# Reviewing a nanobody against a Streptomyces Fido domain protein

The starting design was a 118-residue nanobody, modelled against a largely helical face of a Fido domain-containing protein from Streptomyces.

Target: MFGAELYPTLHDKAAALLHSVARNHALIDGNKRTAWLAMRVFLRFNGAGADTAPPPVSVAGPFVEEVAQDLLDVPAIAKRLSDWFPLP

Starting nanobody: EVQLVESGGGLVQPGGSLRLSCAASGYTGGIILTGWYRQAPGKGREFVAAIVNIGVTIYADSVKGRFTISRDNSKNTVYLQMNSLRAEDTAVYYCAAGDTGGELKDYWGQGTQVTVSS

Predicted starting complex, target first:
């Protein structure tokens, strides 16, 4: 990628990570769980979401499915992640 | 239990290069994300780079194009190749890893000092 900064915020970077892993063809059945968990670890290391409960599986599962199907762009993913896992 | 040991830090001139290593020991089969973070004196911890167990990488904008994160699975080691070093890269560099063994579990190394100075 070139030009302007592509993923400027922490949540933009987390969204890019989630999107990349969820869309990766190298893993067949583990990509969605791997993507969610890698994103969760990334945000946790950076202090996001420390004071909030994560969304339930009934919400997170369909969301990750939408990401895996390329139905959400990175800004839309980042917005939802910032709502669930805010910076303190 | 996983233990992380960083190495490769040191004193280097501006424009120089260093390669940091993060060797993991113990049960490493659940590690999903390994990353590098840095902390300069008087500042908060800053994300540098991370690699997912399937090879996907992400970088802080300040290091993109200069730093490369990679992994050698045969040695359970993650590397950070740092090129074109600048004074502002001076910091203690920490390795961190996240585990997927049923609960999120975070491991941190003790850090290795990188000093970029004439």
């Amino acid at each position: 990628m070139f030009g302007a900064e592509l993923y400027p915020t922490l949540h933009d970077k987390a969204a890019a990570l989630l999107h990349s892993v969820a869309r990766n063809h190298a893993l067949i059945d583990g990509n969605k769980r791997t993507a969610w968990l890698a994103m969760r670890v990334f945000l946790r290391f950076n202090g996001a979401g420390a004071d909030t409960a994560p969304p339930p599986v009934s919400v997170a599962g369909p969301f990750v499915e939408e990401v895996a199907q390329d139905l959400l762009d990175v800004p839309a993913i980042a917005k939802r992640l910032s709502d669930w896992f805010p910076l303190p | 239990e996983v233990q992380l040991v960083e190495s490769g830090g040191g004193l280097v001139q501006p424009g120089g290069s260093l390669r940091l290593s993060c060797a993991a020991s113990g049960y490493t089969g659940g590690i999903i994300l390994t990353g590098w973070y840095r902390q300069a004196p008087g500042k908060g911890r800053e994300f540098v780079a991370a690699i997912v167990n399937i090879g996907v990488t992400i970088y802080a904008d300040s290091v993109k194009g200069r730093f490369t994160i990679s992994r050698d699975n045969s040695k359970n080691t993650v590397y950070l190749q740092m090129n074109s070093l600048r004074a502002e890269d001076t910091a203690v560099y920490y390795c961190a890893a996240g585990d997927t063994g049923g609960e999120l579990k975070d491991y941190w190394g003790q850090g290795t000092q990188v000093t970029v100075s004439s």

Residues are numbered sequentially along each chain, not by an antibody scheme. CDR1 lay on the target's hydrophobic patch from Leu37 to Phe42, CDR2 covered target Leu17 and Val21, and CDR3 and the framework met target Arg44 and Phe45. All structures and changes in binding were computed, and none was checked by measurement. Each trial mutated the parent, the best nanobody up to that point.

## Trial 1: V56R, I58R, D106E

In CDR2, Val56 touched target Val21, and Ile58 touched Lys13 and Leu17. In CDR3, Asp106 formed a salt bridge with target Arg44 and lay against Phe45. Predicted binding fell sharply, and no reliable pose emerged. Two arginines probably suited this greasy surface poorly, especially beside the target's positive Lys13.

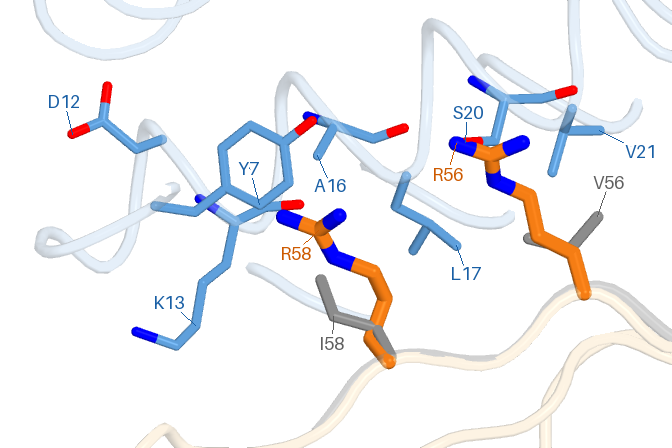
I58R and V56R overlaid on the parent's pose near target Lys13, Leu17 and Val21, with old side chains gray, new ones orange and target residues blue. Dashes in these pictures mark polar contacts in a single prediction; the text goes by what most predictions agree on, which may be fewer bonds.

## Trial 2: L33S, Y59R, G98A

Leu33 rested on target Val41 and Phe42, while Tyr59 only grazed Lys13, and Gly98 grazed Val41 and Phe45. The variant's predicted bond with the target was much weaker than the parent's. Its placement was uncertain, but a small polar serine may have left the hydrophobic patch uncovered.

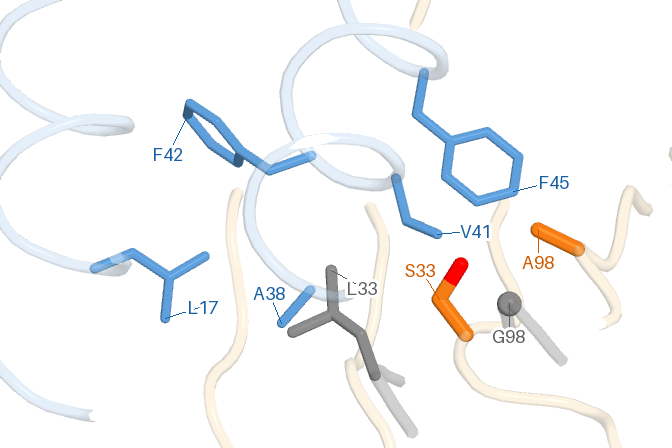
L33S and G98A near target Val41, Phe42 and Phe45.

## Trial 3: I58F, Y59R, A96S

Ile58 lay on target Lys13 and Leu17, Tyr59 brushed Lys13, and Ala96 met Phe45. This binder was predicted to engage about as tightly as the parent. Phe58 reached target Tyr7 and Ala16 but left Leu17, apparently trading one contact for others. Arg59 made no steady contact, and Ser96 stayed on Phe45.

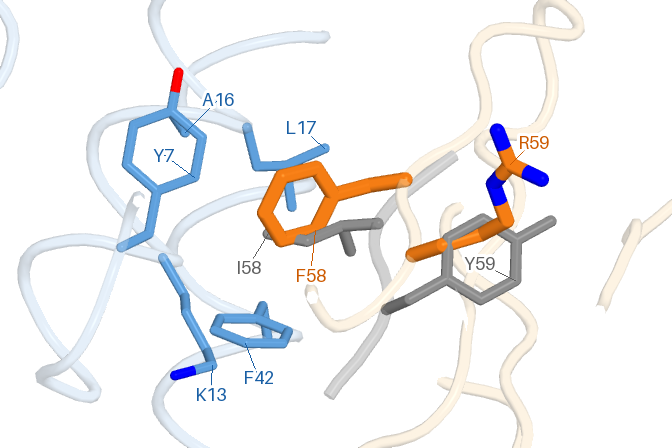
I58F and Y59R near target Tyr7, Lys13 and Ala16.

## Trial 4: I32P, L33P, I58P

Ile32 sat on target Thr34, Leu37 and Ala38, Leu33 on Val41 and Phe42, and Ile58 on Lys13 and Leu17. Predicted binding dropped steeply, with no dependable pose. Proline restricts the backbone and lacks an amide hydrogen, so three could have distorted the binding surface.

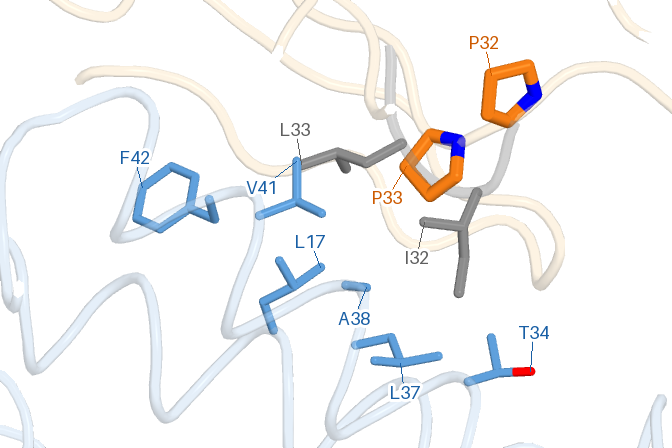
L33P and I32P overlaid on the parent's pose near target Leu37, Val41 and Phe42.

## Trial 5: I32N, I54Y, A96Y

Ile32 covered target Thr34, Leu37 and Ala38; Ile54 touched Val21, Asn24 and Leu27; Ala96 met Phe45. The modelled bond was far weaker than the parent's, and the binder could not be placed reliably. Losing Ile32's fit or crowding from either tyrosine could have been responsible.

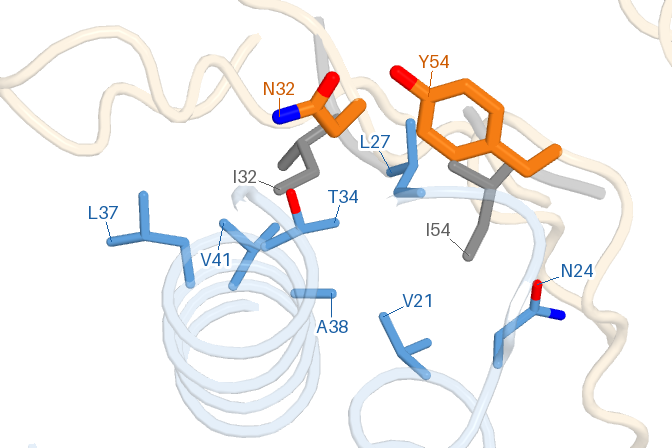
I54Y and I32N overlaid on the parent's pose near target Val21, Leu27 and Leu37.

## Trial 6: L33V, T100E, D106E

Leu33 contacted target Val41 and Phe42, Thr100 touched Leu37, and Asp106 paired with Arg44. The binder was expected to hold about as tightly as the parent. Val33 kept only Val41, Glu100 barely reached Leu37, and Glu106 preserved the salt bridge. Retaining a hydrophobe at 33 may have sufficed.

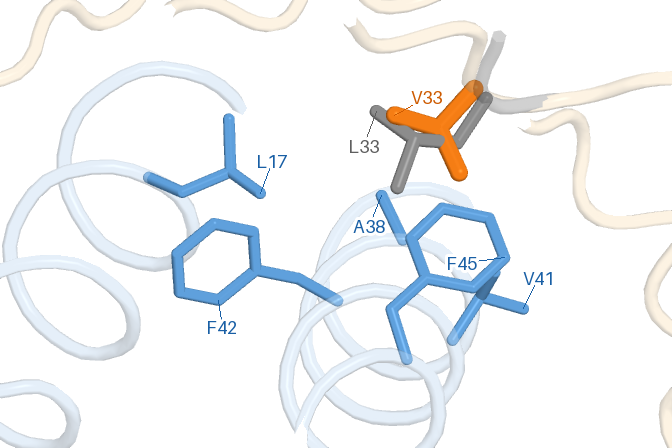
L33V near target Val41 and Phe42.

## Trial 7: V52F, A96G, L104F

Val52 nestled among target Leu17, Val21 and Ala38, Ala96 touched Phe45, and Leu104 lay on Arg40. Computed binding went down heavily, leaving no trustworthy pose. The enclosed site at 52 may have been too small for a ring, though that mutation was not isolated.

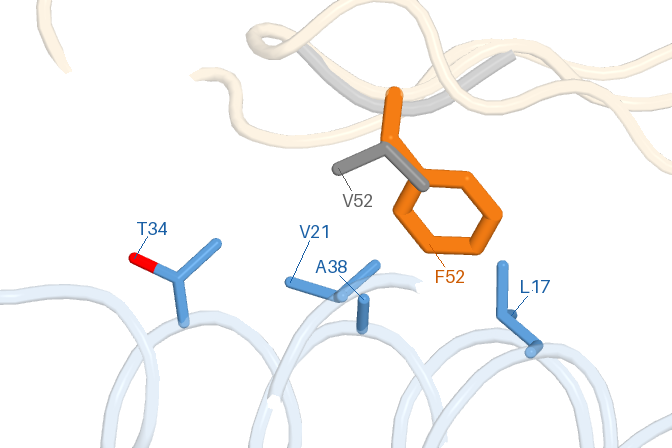
V52F overlaid on the parent's pose near target Leu17, Val21 and Ala38.

## Trial 8: I32H, G98V, D106V

Ile32 lay against target Thr34, Leu37 and Ala38, Gly98 skimmed Val41 and Phe45, and Asp106 bridged to Arg44. The predicted bond was much weaker than the parent's, and the pose was unresolved. Histidine may have fitted Ile32's site badly, or Val98 may have crowded the target helix.

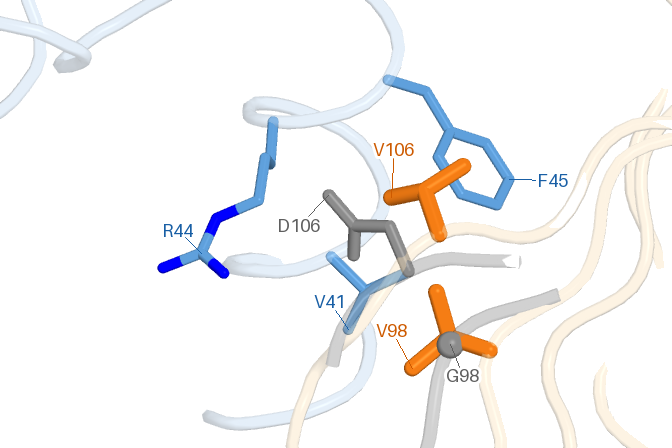
D106V and G98V near target Val41, Arg44 and Phe45.

## Trial 9: I32D, L33Y, A96S

Ile32 and Leu33 covered the target's patch around Leu37 and Val41, and Ala96 touched Phe45. This binder was predicted to engage less tightly than the parent, without a convincing pose. Ser96 had been tolerated in trial 3, so suspicion fell on burying aspartate's charge or tyrosine's hydroxyl.

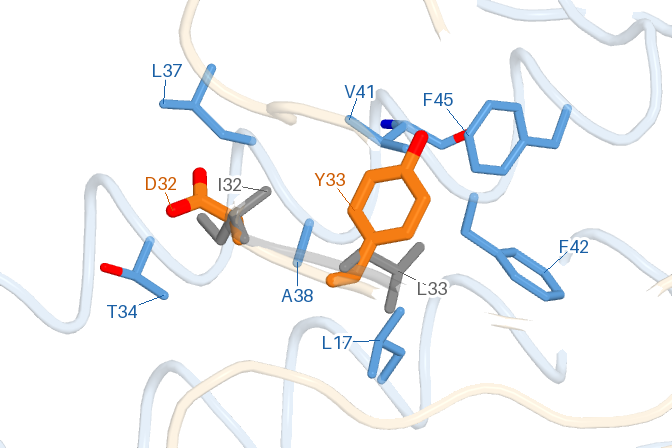
L33Y and I32D overlaid on the parent's pose near target Leu37, Val41 and Phe42.

## Trial 10: L33F, G98S, D106G

Leu33 touched target Val41 and Phe42, Gly98 grazed Val41 and Phe45, and Asp106 paired with Arg44. Predicted binding stayed about level. Phe33 extended to target Phe45, and Ser98 settled against Val41 and Phe45, while Gly106 gave up the salt bridge. Added packing may have offset that loss, or the bridge contributed little.

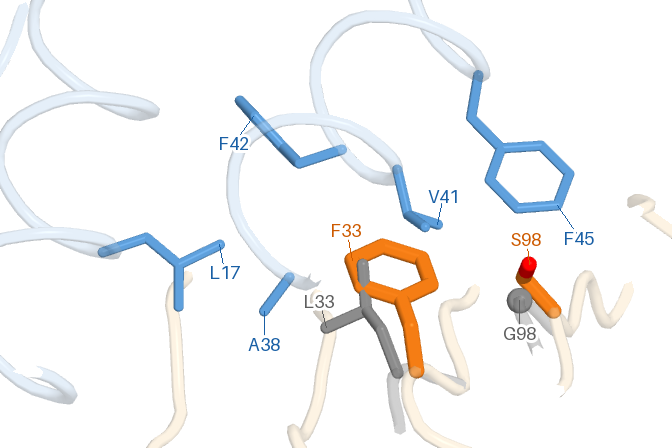
L33F and G98S near target Val41, Phe42 and Phe45.

## Trial 11: I54L, A96I, T100D

Ile54 met target Val21, Asn24 and Leu27, Ala96 met Phe45, and Thr100 met Leu37. The modelled bond was about as strong as the parent's. Leu54 kept only Leu27, while Ile96 and Asp100 retained their predecessors' partners, suggesting some latitude at these positions.

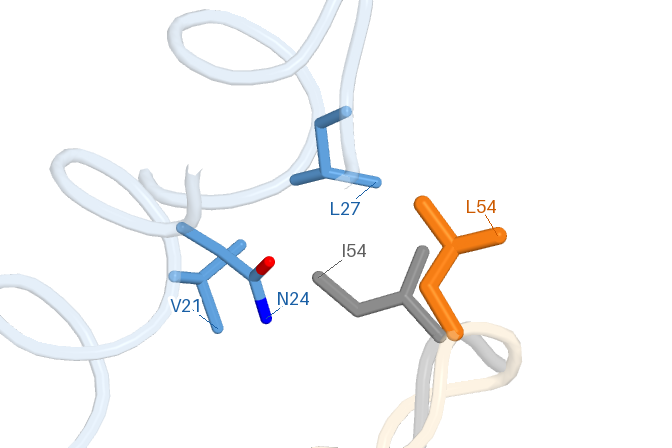
I54L near target Val21, Asn24 and Leu27.

## Trial 12: I58L, A96F, T100V

Ile58 rested on target Lys13 and Leu17, Ala96 on Phe45, and Thr100 on Leu37. This binder was predicted to engage more tightly and became the parent, carrying all three mutations forward. Leu58 kept both partners and added target Phe42, while the binder's Leu33 gained Leu17. Phe96 stayed on Phe45, and Val100 had no steady contact. Fuller packing between target Leu17 and Phe42 plausibly helped, though no mutation was tested alone.

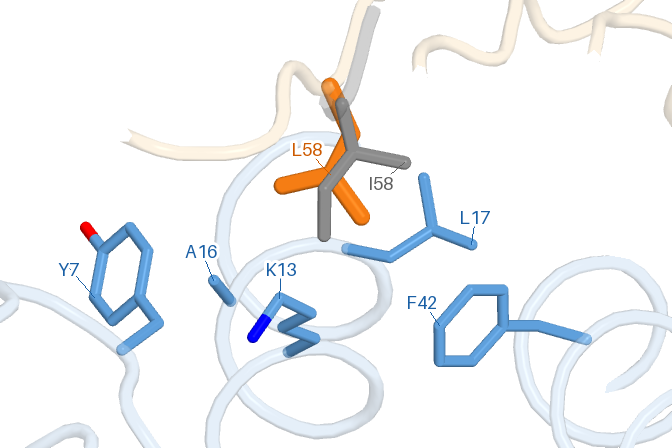
I58L near target Lys13, Leu17 and Phe42.

## Trial 13: L33K, D99F, D106E

Leu33 now touched target Leu17, Val41 and Phe42. Asp99 skimmed Leu37, Val41 and Arg44, and Asp106 still paired with Arg44. Predicted binding fell steeply, with no credible pose. Glu106 had been tolerated in trial 6, and burying lysine among hydrophobes seemed the likeliest cost, though Phe99 could have contributed.

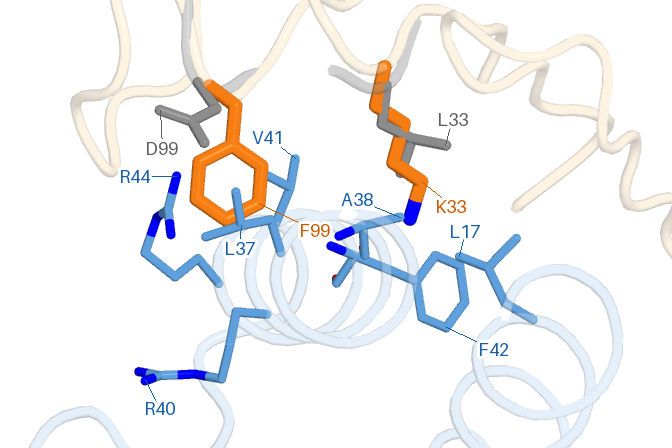
L33K and D99F overlaid on the parent's pose near target Leu17, Val41 and Arg44.

## Trial 14: V56L, L58F, L104A

Val56 lay on target Ser20 and Val21, Leu58 on Lys13, Leu17 and Phe42, and Leu104 grazed Arg44. The computed bond was weaker than the parent's. Phe58 left Lys13 and Phe42 for Ser20 and Val21, Leu56 shifted toward Asn24, and Ala104 still grazed Arg44. The binder's Val52 and Ile54 also lost contacts, suggesting that the larger side chains displaced CDR2.

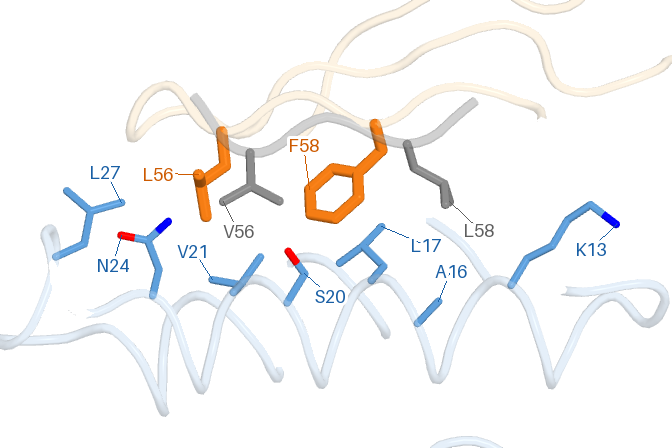
L58F and V56L near target Leu17, Ser20, Val21 and Asn24.

## Trial 15: F96A, G101S, D106Y

Phe96 touched target Phe45, Gly101 had no steady partner, and Asp106 paired with Arg44 beside Phe45. This binder was predicted to engage more tightly and became the parent, with all three mutations kept. Tyr106 spread across target Val41, Arg44 and Phe45, the restored Ala96 still met Phe45, and Ser101 made no steady contact. The ring's packing probably outweighed the lost salt bridge, perhaps with room freed at 96.

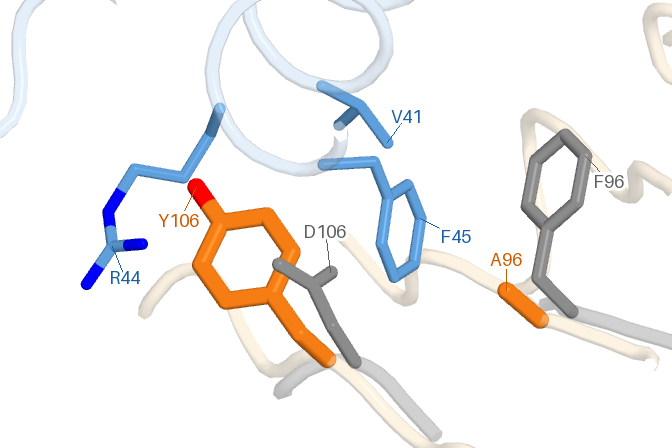
D106Y and F96A near target Val41, Arg44 and Phe45.

## Trial 16: I32L, V100F, Y106W

Ile32 sat on target Thr34, Leu37 and Ala38, Val100 now touched Leu37, and Tyr106 covered Val41, Arg44 and Phe45. Predicted binding dropped sharply, and no reliable pose remained. All three replacements were hydrophobic, so shape or bulk was the likelier problem.

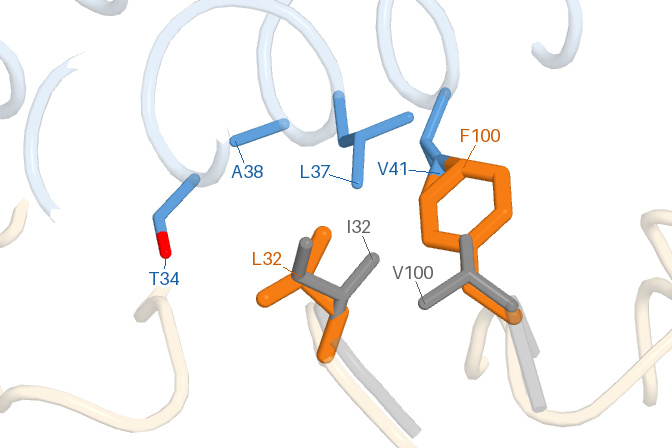
I32L and V100F overlaid on the parent's pose near target Thr34, Leu37 and Ala38.

## The final design

The best design came from trial 15 and differed from the start by I58L, T100V, G101S and D106Y. Its predicted binding was far stronger, with moderate confidence in the modelled interface.

Final nanobody: EVQLVESGGGLVQPGGSLRLSCAASGYTGGIILTGWYRQAPGKGREFVAAIVNIGVTLYADSVKGRFTISRDNSKNTVYLQMNSLRAEDTAVYYCAAGDVSGELKYYWGQGTQVTVSS

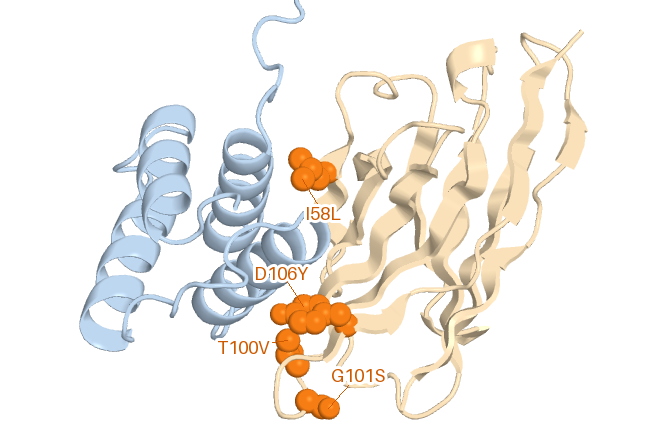
The final complex, with the target pale blue, the binder pale orange and side chains that differ from the start as orange spheres.

## What this target wants

The predictions favored close hydrophobic packing on the target's helices. In CDR1, that meant isoleucine at 32 against target Leu37 and Ala38, and leucine, valine or phenylalanine at 33 against Val41. Every variant that replaced Ile32 fared worse, although always alongside other mutations.

In CDR2, they favored valines at 52 and 56 around target Val21, and leucine at 58 reaching Leu17 and Phe42. In CDR3, tyrosine at 106 over target Val41, Arg44 and Phe45 looked preferable to the salt bridge, while 96 and 100 accepted several side chains. Framework Tyr37 and Phe47 supported the interface at target Asn46 and Phe42, respectively, but were never varied.

The predictions disfavored variants with polar or charged groups at 32 and 33, arginines at 56 and 58, prolines at contact positions, or extra bulk at 52 and 56. Tryptophan at 106 remained suspect. Because mutations always came in threes, each preference is an inference.